Fitting a nanobody to a bacterial cupin

How does one binding surface accommodate charged side chains, exposed backbone and greasy patches all at once? That was the problem posed by this site on a bacterial cupin domain-containing protein. Its polar groups needed partners to replace the water they would lose, while its hydrophobic residues and proline-rich tail called for a close fit in shape.

The target had this sequence: MPPRPAVHRWDGIAVEKVTEMISRKVVTGGGQMLAQVYLKRGAHIPLHSHASEQMTYVLQGALRCRVGSDEIVVRAGEVLHIPAGRRHQAEALADTFELDVFSPVRDDWLEPSAPQPPAPEPPARRE

The binder started as this nanobody: EVQLVESGGGLVQPGGSLRLSCAASGFDISEYWMSWVRQAPGKGLEWIGRINTQGYTKYNPSLESLVTISRDNSKNTLYLQMNSLRAEDTATYYCAREELAAYWGDGASAFDVWGQGTTVTVSS

Modelled complex:
Amino acid sequence: MPPRPAVHRWDGIAVEKVTEMISRKVVTGGGQMLAQVYLKRGAHIPLHSHASEQMTYVLQGALRCRVGSDEIVVRAGEVLHIPAGRRHQAEALADTFELDVFSPVRDDWLEPSAPQPPAPEPPARRE
Amino acid sequence: EVQLVESGGGLVQPGGSLRLSCAASGFDISEYWMSWVRQAPGKGLEWIGRINTQGYTKYNPSLESLVTISRDNSKNTLYLQMNSLRAEDTATYYCAREELAAYWGDGASAFDVWGQGTTVTVSS
């Protein structure tokens, strides 16, 4: 009935490239998701939203975030709370390491449906 | 440099099976979500499925019973096993590297690296 407690080691979790400038590692429980996210300086997370409430703890570096109409700089040692459903975007002002907590779990990070949008493109156009 | 190369296509009889390979170079396949996509003659692209960095697969529901995606990280190679092939499975098959940022915003391609494709012809 209750799941057994488990120890997850970050060094045993596969890194996942989101872009060439953004990587993540994810640990998922029943109701919460914990992610390590590394962003190179200048990395951009475009405007988006999700049902999960988010806490973003910057461990190193700094993020410039826009949440709704608010612009907020989150520096090392600080935590940004993003309420559920709130539109937000971010830019790394330096090489940044952050820990994100989501509740509920971000299912879109685990098994999204078919890629949407844009539709898949064919191989690079030959002359 | 960054490259994907498919192989294993050819002529196969209806009801037959075929395994396609996709060799990656210039990047580590274990760090990316990888997909297979096909295009039948005169048709648009059809997503077949993906394998994520944890090894979990997701398939187009219309093809789920016919295909299996796997990979061998030590060979940096992605595979597509196809069974019970039919004439409508005749197509060019591509492997592609997913760009996860596409799930955030418009304008980004869902795939940033494509192979050249390998052709499968199912003919009685």
């Amino acid at each position: 009935m209750p799941p057994r407690p488990a120890v997850h080691r970050w060094d045993g979790i596969a890194v996942e490239k989101v872009t060439e400038m953004i990587s993540r590692k994810v640990v998922t429980g029943g109701g919460q998701m914990l992610a390590q996210v590394y962003l190179k300086r200048g990395a951009h997370i475009p405007l988006h939203s999700h049902a999960s409430e988010q806490m973003t703890y910057v461990l190193q570096g700094a993020l410039r975030c826009r949440v709704g109409s608010d612009e907020i700089v989150v520096r090392a040692g600080e935590v940004l709370h993003i309420p559920a459903g709130r539109r937000h975007q971010a830019e790394a002002l330096a090489d940044t390491f952050e820990l994100d907590v989501f509740s509920p779990v971000r299912d879109d990070w685990l098994e999204p449906s078919a890629p949407q949008p844009p539709a898949p493109e064919p191989p690079a156009r030959r002359e | 440099e960054v490259q994907l190369v498919e192989s294993g296509g050819g002529l196969v009889q209806p009801g037959g099976s075929l395994r396609l390979s996709c060799a990656a170079s210039g990047f580590d396949i274990s760090e990316y979500w990888m997909s297979w996509v096909r295009q039948a003659p005169g048709k648009g692209l059809e997503w077949i499925g993906r394998i994520n960095t944890q090894g979990y697969t997701k398939y187009n529901p219309s093809l789920e019973s016919l295909v299996t995606i796997s990979r061998d990280n030590s060979k940096n190679t992605l595979y597509l096993q196809m069974n019970s092939l039919r004439a409508e499975d005749t197509a060019t098959y591509y492997c592609a590297r997913e760009e996860l940022a596409a799930y955030w915003g418009d304008g980004a391609s869902a795939f940033d690296v494509w192979g050249q494709g390998t052709t499968v012809t199912v003919s009685s």

Every structure and outcome here came from computational prediction, and none was confirmed by experiment. Residues were numbered sequentially along each chain, without an antibody numbering scheme.

At the start, the binder's Trp33 and Thr53 hydrogen-bonded to target Glu16, and its Arg97 formed a salt bridge with target Glu20. Binder Glu31 and Leu100 paired backbone to backbone with target Lys17 and Val18, respectively. Binder Trp104 covered the target's Val18, Ile22, Ile45, Pro46 and His48, while binder Phe111 and several framework residues met the tail. A script chose the swaps, and each mutant was compared with the best design so far, which I will call the reference.

The first mutant, Y56R in CDR2, was predicted to bind better. The tyrosine had made no steady contact, and the arginine only grazed target Glu111. A positive charge near that carboxylate may have helped, though so light a touch was thin evidence. This mutant became the reference.

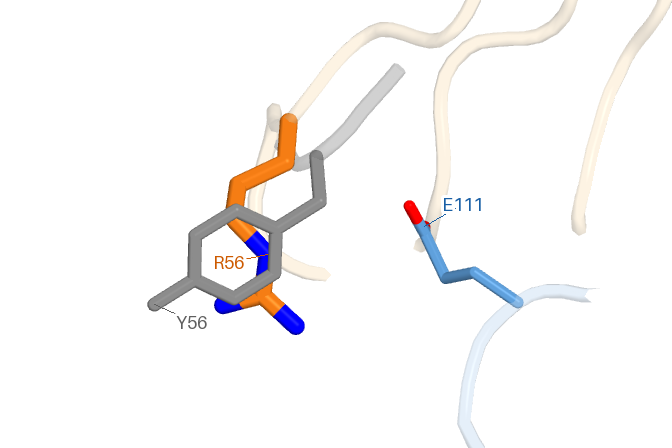
The Y56R swap beside target Glu111, with the old side chain in gray, the new one in orange and target residues in blue. These views use one predicted model apiece and draw its polar contacts as dashes; the text goes by what most predictions agree on, which may be fewer bonds.

S109I, in CDR3, left predicted affinity about the same. The serine had brushed target Ala119, whereas the isoleucine rested against target Pro115. Binder Phe111 lost its hold on that same proline, so one hydrophobic contact may simply have replaced another. The swap was not kept.

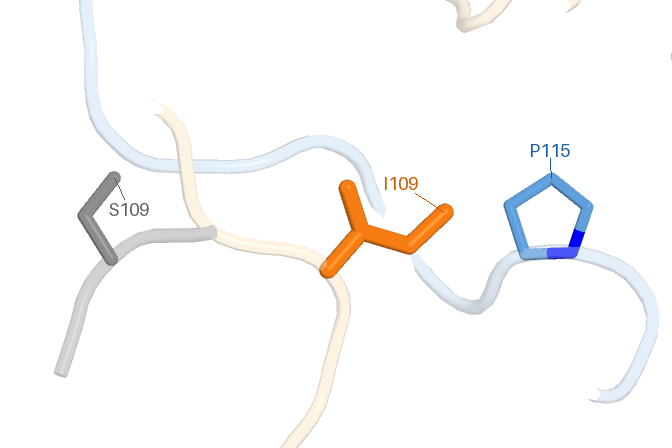
S109I near target Pro115, with the old binder laid onto the new pose.

The next mutant combined E31Q in CDR1 with L100Y and W104L in CDR3, and its predicted affinity was far higher. Binder Gln31 preserved the backbone bond to target Lys17. Binder Tyr100 retained the leucine's backbone bond and packing with target Val18, left Glu16, and reached the target's Thr19 and Pro46 while hydrogen-bonding to the backbone of His44. The smaller Leu104 kept target Pro46 and His48 but released Val18 and Ile45.

The pose shifted as well. Binder Tyr103 moved from target Pro112 to Val18, binder Glu99 met target Thr19, and binder Ala102 gained a backbone hydrogen bond to target Trp109. Perhaps removing the bulky tryptophan let the tyrosines settle in, but no swap could be credited alone. All three entered the reference.

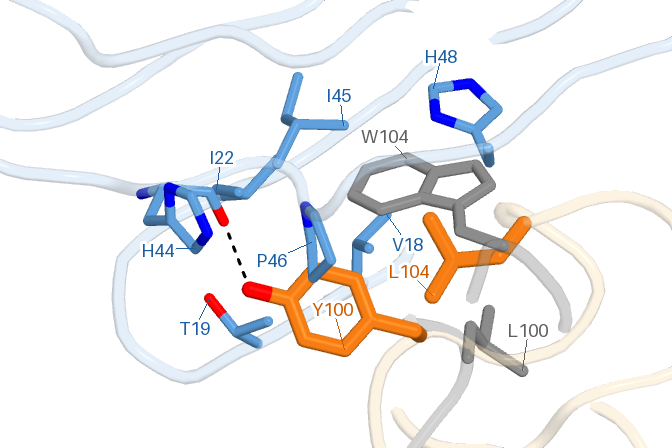
W104L and L100Y among target Val18, Thr19, Ile22, His44, Ile45, Pro46 and His48.

With E99N in CDR3, the nanobody was predicted to bind far worse. The glutamate had lain against target Thr19, while the shorter, neutral asparagine hardly reached Val18. The pose moved, and neighboring binder Tyr100 lost its hydrogen bonds to target Val18 and His44. This suggested that Glu99 helped position the loop, and it stayed.

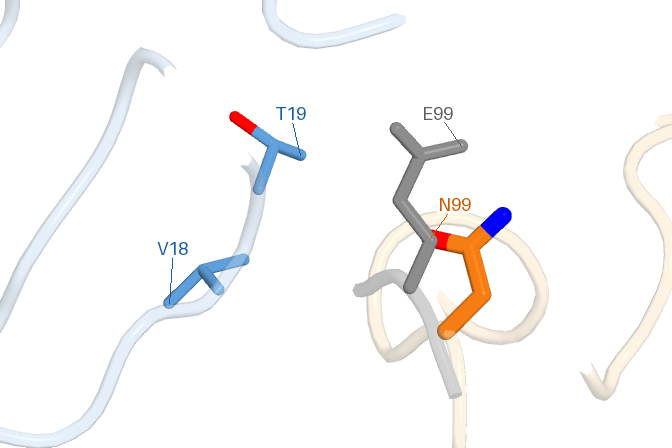
E99N beside target Val18 and Thr19.

F111R, also in CDR3, lowered predicted affinity. The phenylalanine had packed against target Pro115 and Pro117, whereas the arginine merely skimmed the tail from Gln116 to Ala119. Aromatic faces suit proline rings, and a charged side chain was probably a poor substitute, even though binder Leu45 picked up tail contacts. The reference was unchanged.

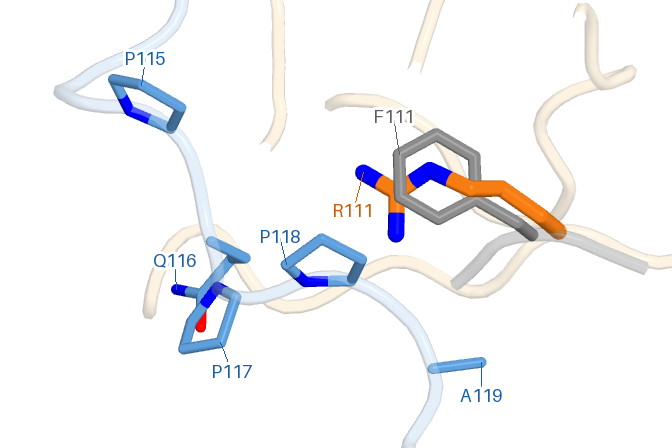
F111R along the target tail from Pro115 to Ala119.

A mutant pairing T53K in CDR2 with G105W in CDR3 was predicted to bind far worse. The threonine had hydrogen-bonded to target Glu16, and the glycine had sat lightly against target His48, Ser49, Arg106 and Asp108. The mutant could not be placed reliably on the target. A lost hydrogen bond and crowding by tryptophan were both plausible causes, and neither swap was kept.

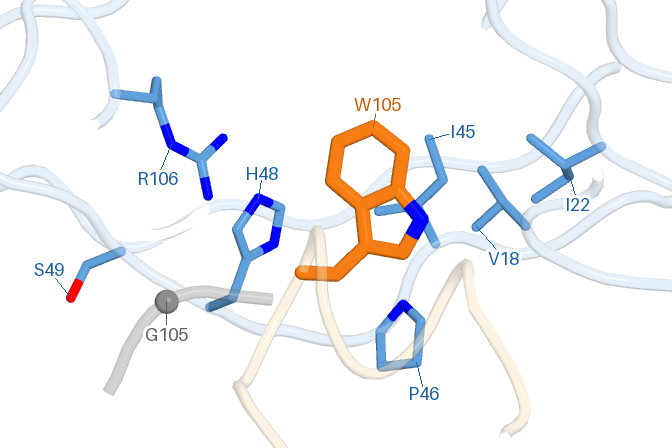
G105W laid onto the earlier design's pose, near target Pro46, His48, Ser49 and Arg106.

Predicted affinity also fell sharply with Y32R in CDR1. The tyrosine had leaned on target Lys17, and with arginine no trustworthy pose emerged. A ring can lie along the hydrocarbon part of a lysine, whereas another positive charge might repel it. The reference kept its tyrosine.

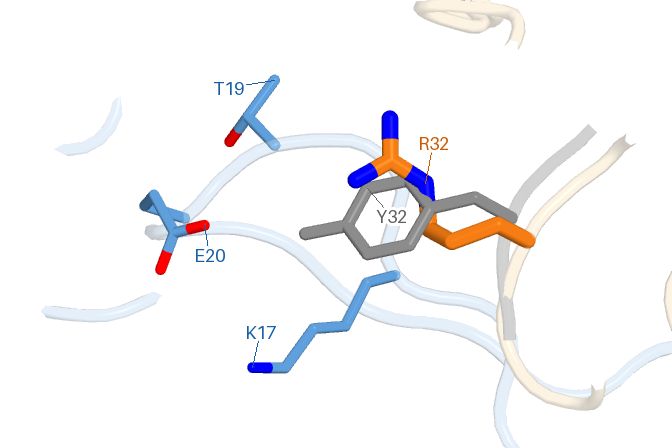
Y32R with target Lys17, Thr19 and Glu20.

The CDR3 mutant Y103R was predicted to bind much worse. The tyrosine had nestled among target Val18, Arg24, Ile45 and Trp109, with backbone hydrogen bonds to Arg106 and Trp109. The arginine found no lasting partner, the pose shifted, and binder Tyr100 lost target Thr19, His44 and Pro46. A largely hydrophobic patch already flanked by arginines probably had little use for another. The swap was dropped.

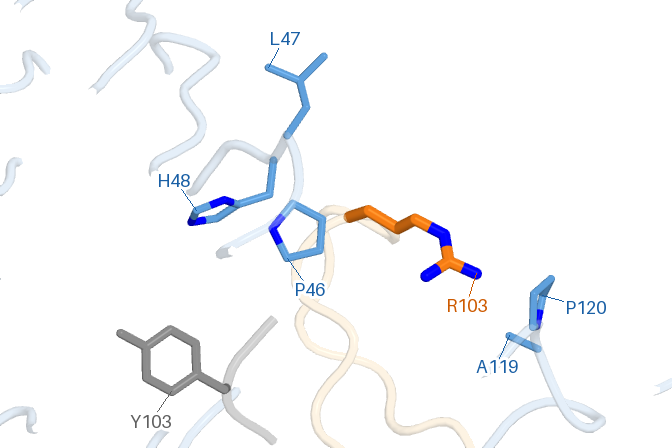
Y103R with target Pro46, Leu47, His48, Ala119 and Pro120, the old binder laid onto the new pose.

Y103P together with L104I gave far lower predicted affinity. The tyrosine had filled the patch just described, and the leucine had touched target Pro46 and His48, but their replacements yielded no dependable pose. Proline removes both the aromatic ring and a backbone hydrogen-bond donor, while isoleucine branches close to the backbone. Either could have disturbed the loop, and both were discarded.

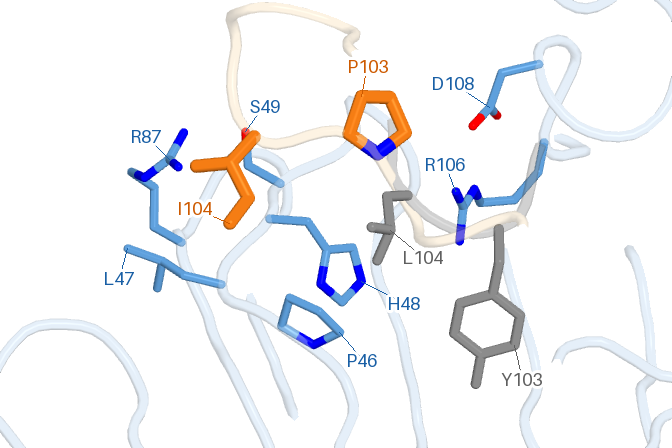
Y103P and L104I laid onto the earlier design's pose, near target Pro46, His48, Arg106 and Asp108.

When W33G in CDR1 was combined with G105H in CDR3, the mutant was predicted to bind far worse. Glycine replaced neither the tryptophan's hydrogen bond to target Glu16 nor its packing against Glu16 and Pro112. The histidine, like the glycine before it, only brushed target Ser49 and Arg106, and binder Ala102 lost its bond to target Trp109. Losing the indole was a tempting explanation, but the swaps were not separated. The reference stood.

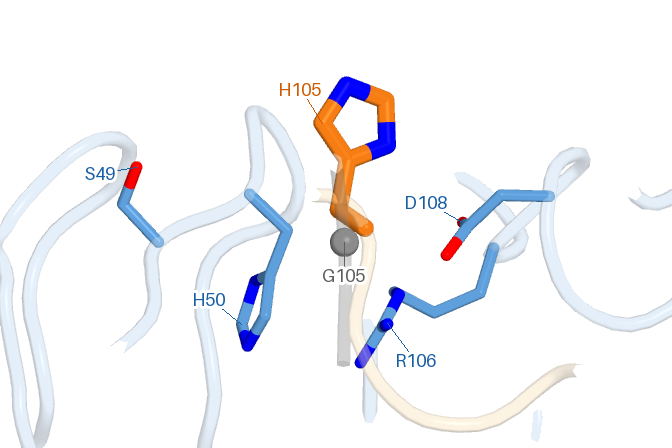
G105H near target Ser49, His50, Arg106 and Asp108.

A101P, in CDR3, made no appreciable difference to predicted affinity. The alanine's backbone hydrogen bond to target Arg24 gave way to proline packing against target Val18, and binder Tyr103 lost its backbone bond to target Trp109. The gain and losses may have balanced. Alanine remained in the reference.

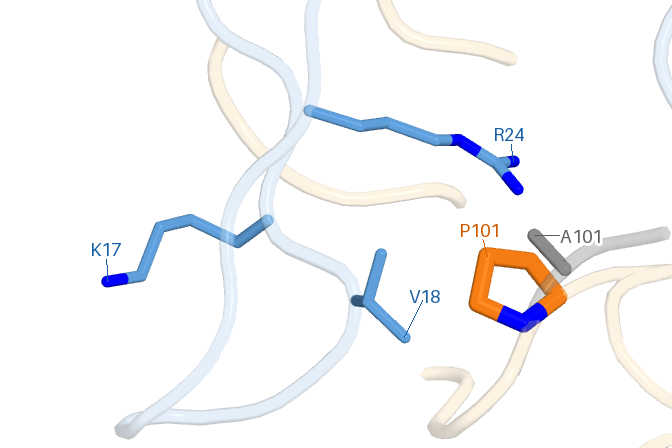
A101P beside target Lys17, Val18 and Arg24.

Y100I sent predicted affinity far lower. The isoleucine held the backbone pairing with target Val18 and packed against Glu16 and Val18, but it lacked the tyrosine's contacts with target Thr19, His44 and Pro46. Binder Ala102 and Tyr103 also lost their bonds to target Trp109. Backbone pairing and a greasy side chain were apparently not enough, which pointed to the value of a long ring with a polar tip. Tyrosine was retained.

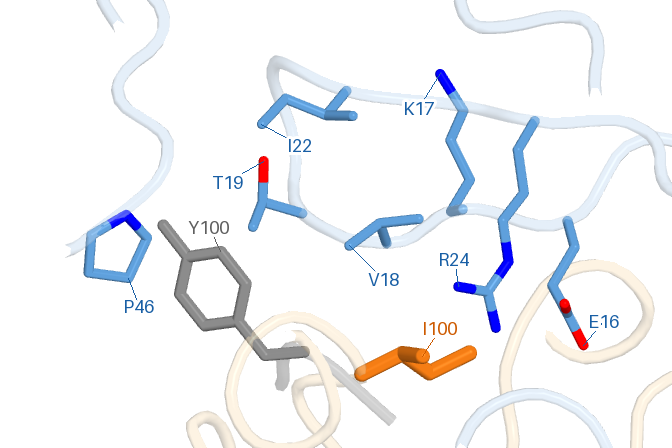
Y100I among target Glu16, Val18, Thr19 and Pro46.

The mutant carrying T53H, A101Q and F111V was predicted to bind much worse. Binder His53 touched target Ala14 and Glu16 without the threonine's hydrogen bond. Binder Gln101 lost the bond to target Arg24, and Val111 only grazed the tail where phenylalanine had packed. New tail contacts formed elsewhere, but binder Tyr103 came away from target Val18 and Ile45. The blame could not be divided, and none of these swaps went forward.

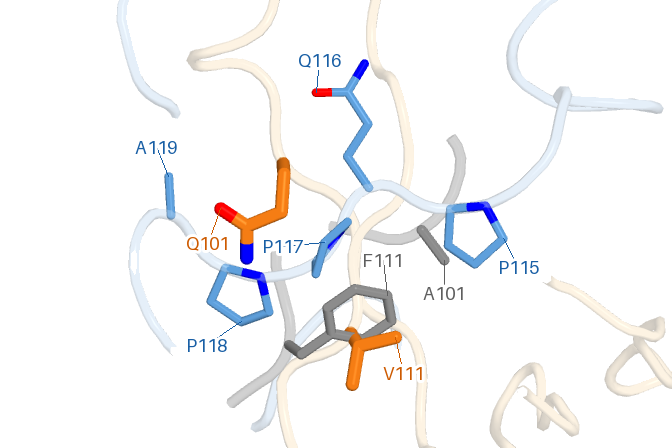
F111V and A101Q, with the target tail from Pro115 to Ala119.

For D106Y in CDR3, predicted affinity was again far lower. The aspartate had made glancing contact with target Ser49, and the tyrosine did no more with target Leu47. Binder Trp33 stopped packing against target Glu16, but the contacts did not really explain so large a drop. The aspartate stayed.

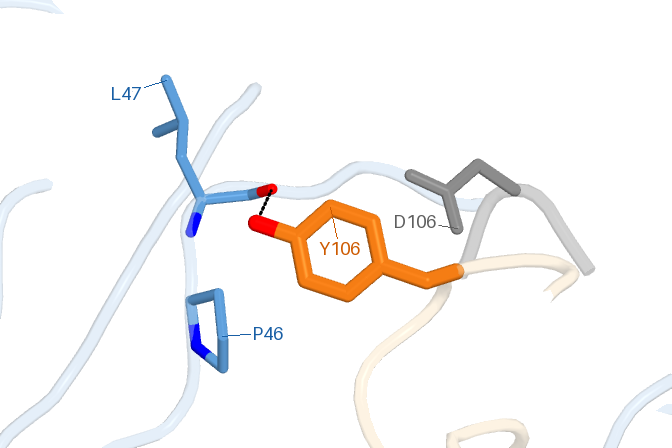
D106Y near target Pro46 and Leu47, with the old binder laid onto the new pose.

A101G combined with S109I was predicted to bind better. The glycine gave up the alanine's bond to target Arg24, while the isoleucine settled against target Pro115, which the serine had only brushed. Binder Trp33 moved its packing from target Glu16 to Trp109, binder Asn52 bonded to the backbone of target Leu110, and binder Arg56 closed on target Glu111. In exchange, binder Ala102 lost its bond to target Trp109, and binder Phe111 left Pro115.

Glycine's flexibility may have allowed this rearrangement. However, S109I had been tried alone only on an earlier reference, so the gain had to be assigned to the pair. Both swaps were carried forward.

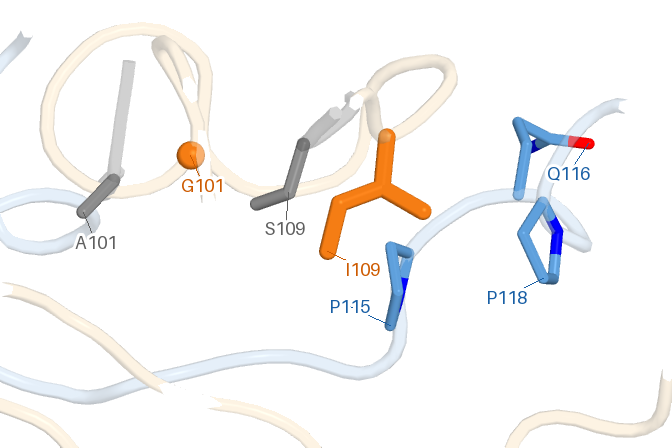
S109I and A101G, with target Pro115, Gln116 and Pro118.

Against this new reference, the mutant with Q31D, Y100L and A102G had far lower predicted affinity. All three original residues had made hydrogen bonds involving backbone: Gln31 with target Lys17, Tyr100 with target Val18 and His44, and Ala102 with target Arg24. No reliable pose was found for the mutant. The result agreed with the earlier cost of losing Tyr100, though the other swaps could have contributed, and all were set aside.

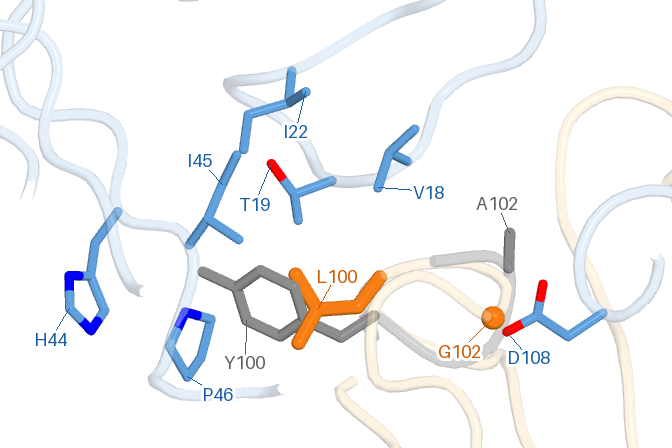
Y100L and A102G near target Val18, Thr19, His44, Pro46 and Asp108.

Y100H, A102Y and L104R together were predicted to bind far worse. Of the tyrosine's contacts, binder His100 kept only the packing against target Val18. Binder Tyr102 lay against target Trp109 in place of the bond to Arg24, and binder Arg104 scarcely touched target His48, where leucine had packed. The pose shifted, and CDR2 lost contacts with target Leu110, Pro112 and Ser113. Reshaping one loop seemed to have unsettled another, and the reference was retained.

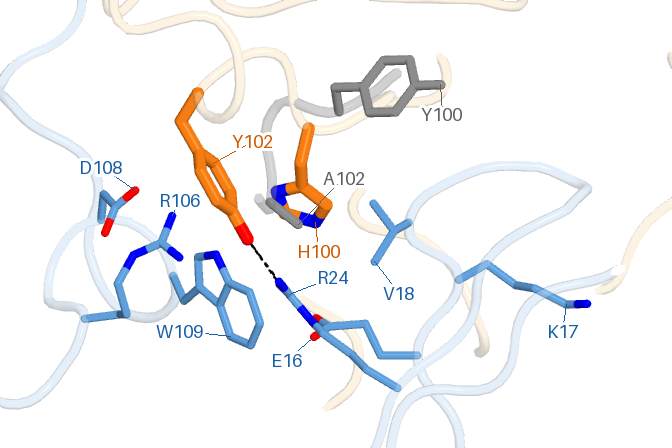
Y100H and A102Y among target Glu16, Val18, Arg24 and Trp109.

The best design overall therefore carried E31Q, Y56R, L100Y, A101G, W104L and S109I. It was predicted to bind far better than the starting nanobody, and its interface was modelled with confidence.

Its sequence was: EVQLVESGGGLVQPGGSLRLSCAASGFDISQYWMSWVRQAPGKGLEWIGRINTQGRTKYNPSLESLVTISRDNSKNTLYLQMNSLRAEDTATYYCAREEYGAYLGDGAIAFDVWGQGTTVTVSS

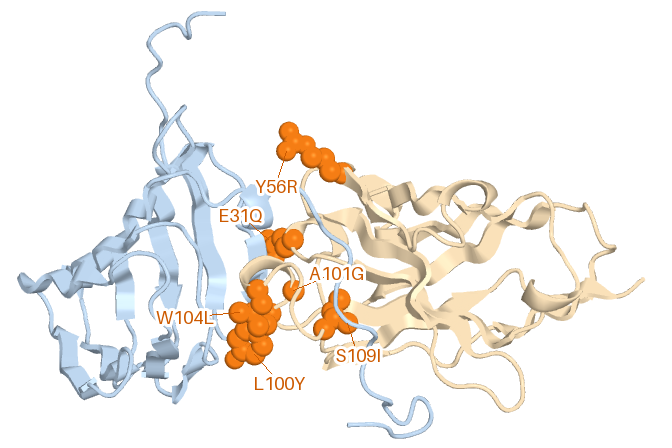
The whole final complex, with the target in pale blue, the binder in pale orange and the side chains that differ from the start as orange spheres.

So what did this target want from a binder? At the center, the predictions favored two CDR3 tyrosines: Tyr100 spanning target Val18, Thr19, His44 and Pro46, and Tyr103 lying among target Val18, Ile45 and Trp109. They favored keeping binder Glu99 and Asp106 nearby, with leucine at 104, glycine at 101 and isoleucine at 109 supported only as parts of combinations.

Around that center, the favored binder offered an aromatic Tyr32 to target Lys17, hydrogen-bonding Trp33 and Thr53 to target Glu16, and positively charged Arg56 and Arg97 to target Glu111 and Glu20. Arginine suited those acidic partners, but it lowered predicted affinity when it replaced the packed rings at binder positions 32, 103 and 111. The predictions also argued against an aliphatic residue in place of Tyr100 and, less certainly because it was never tried alone, against a bulky one in place of the binder's Gly105.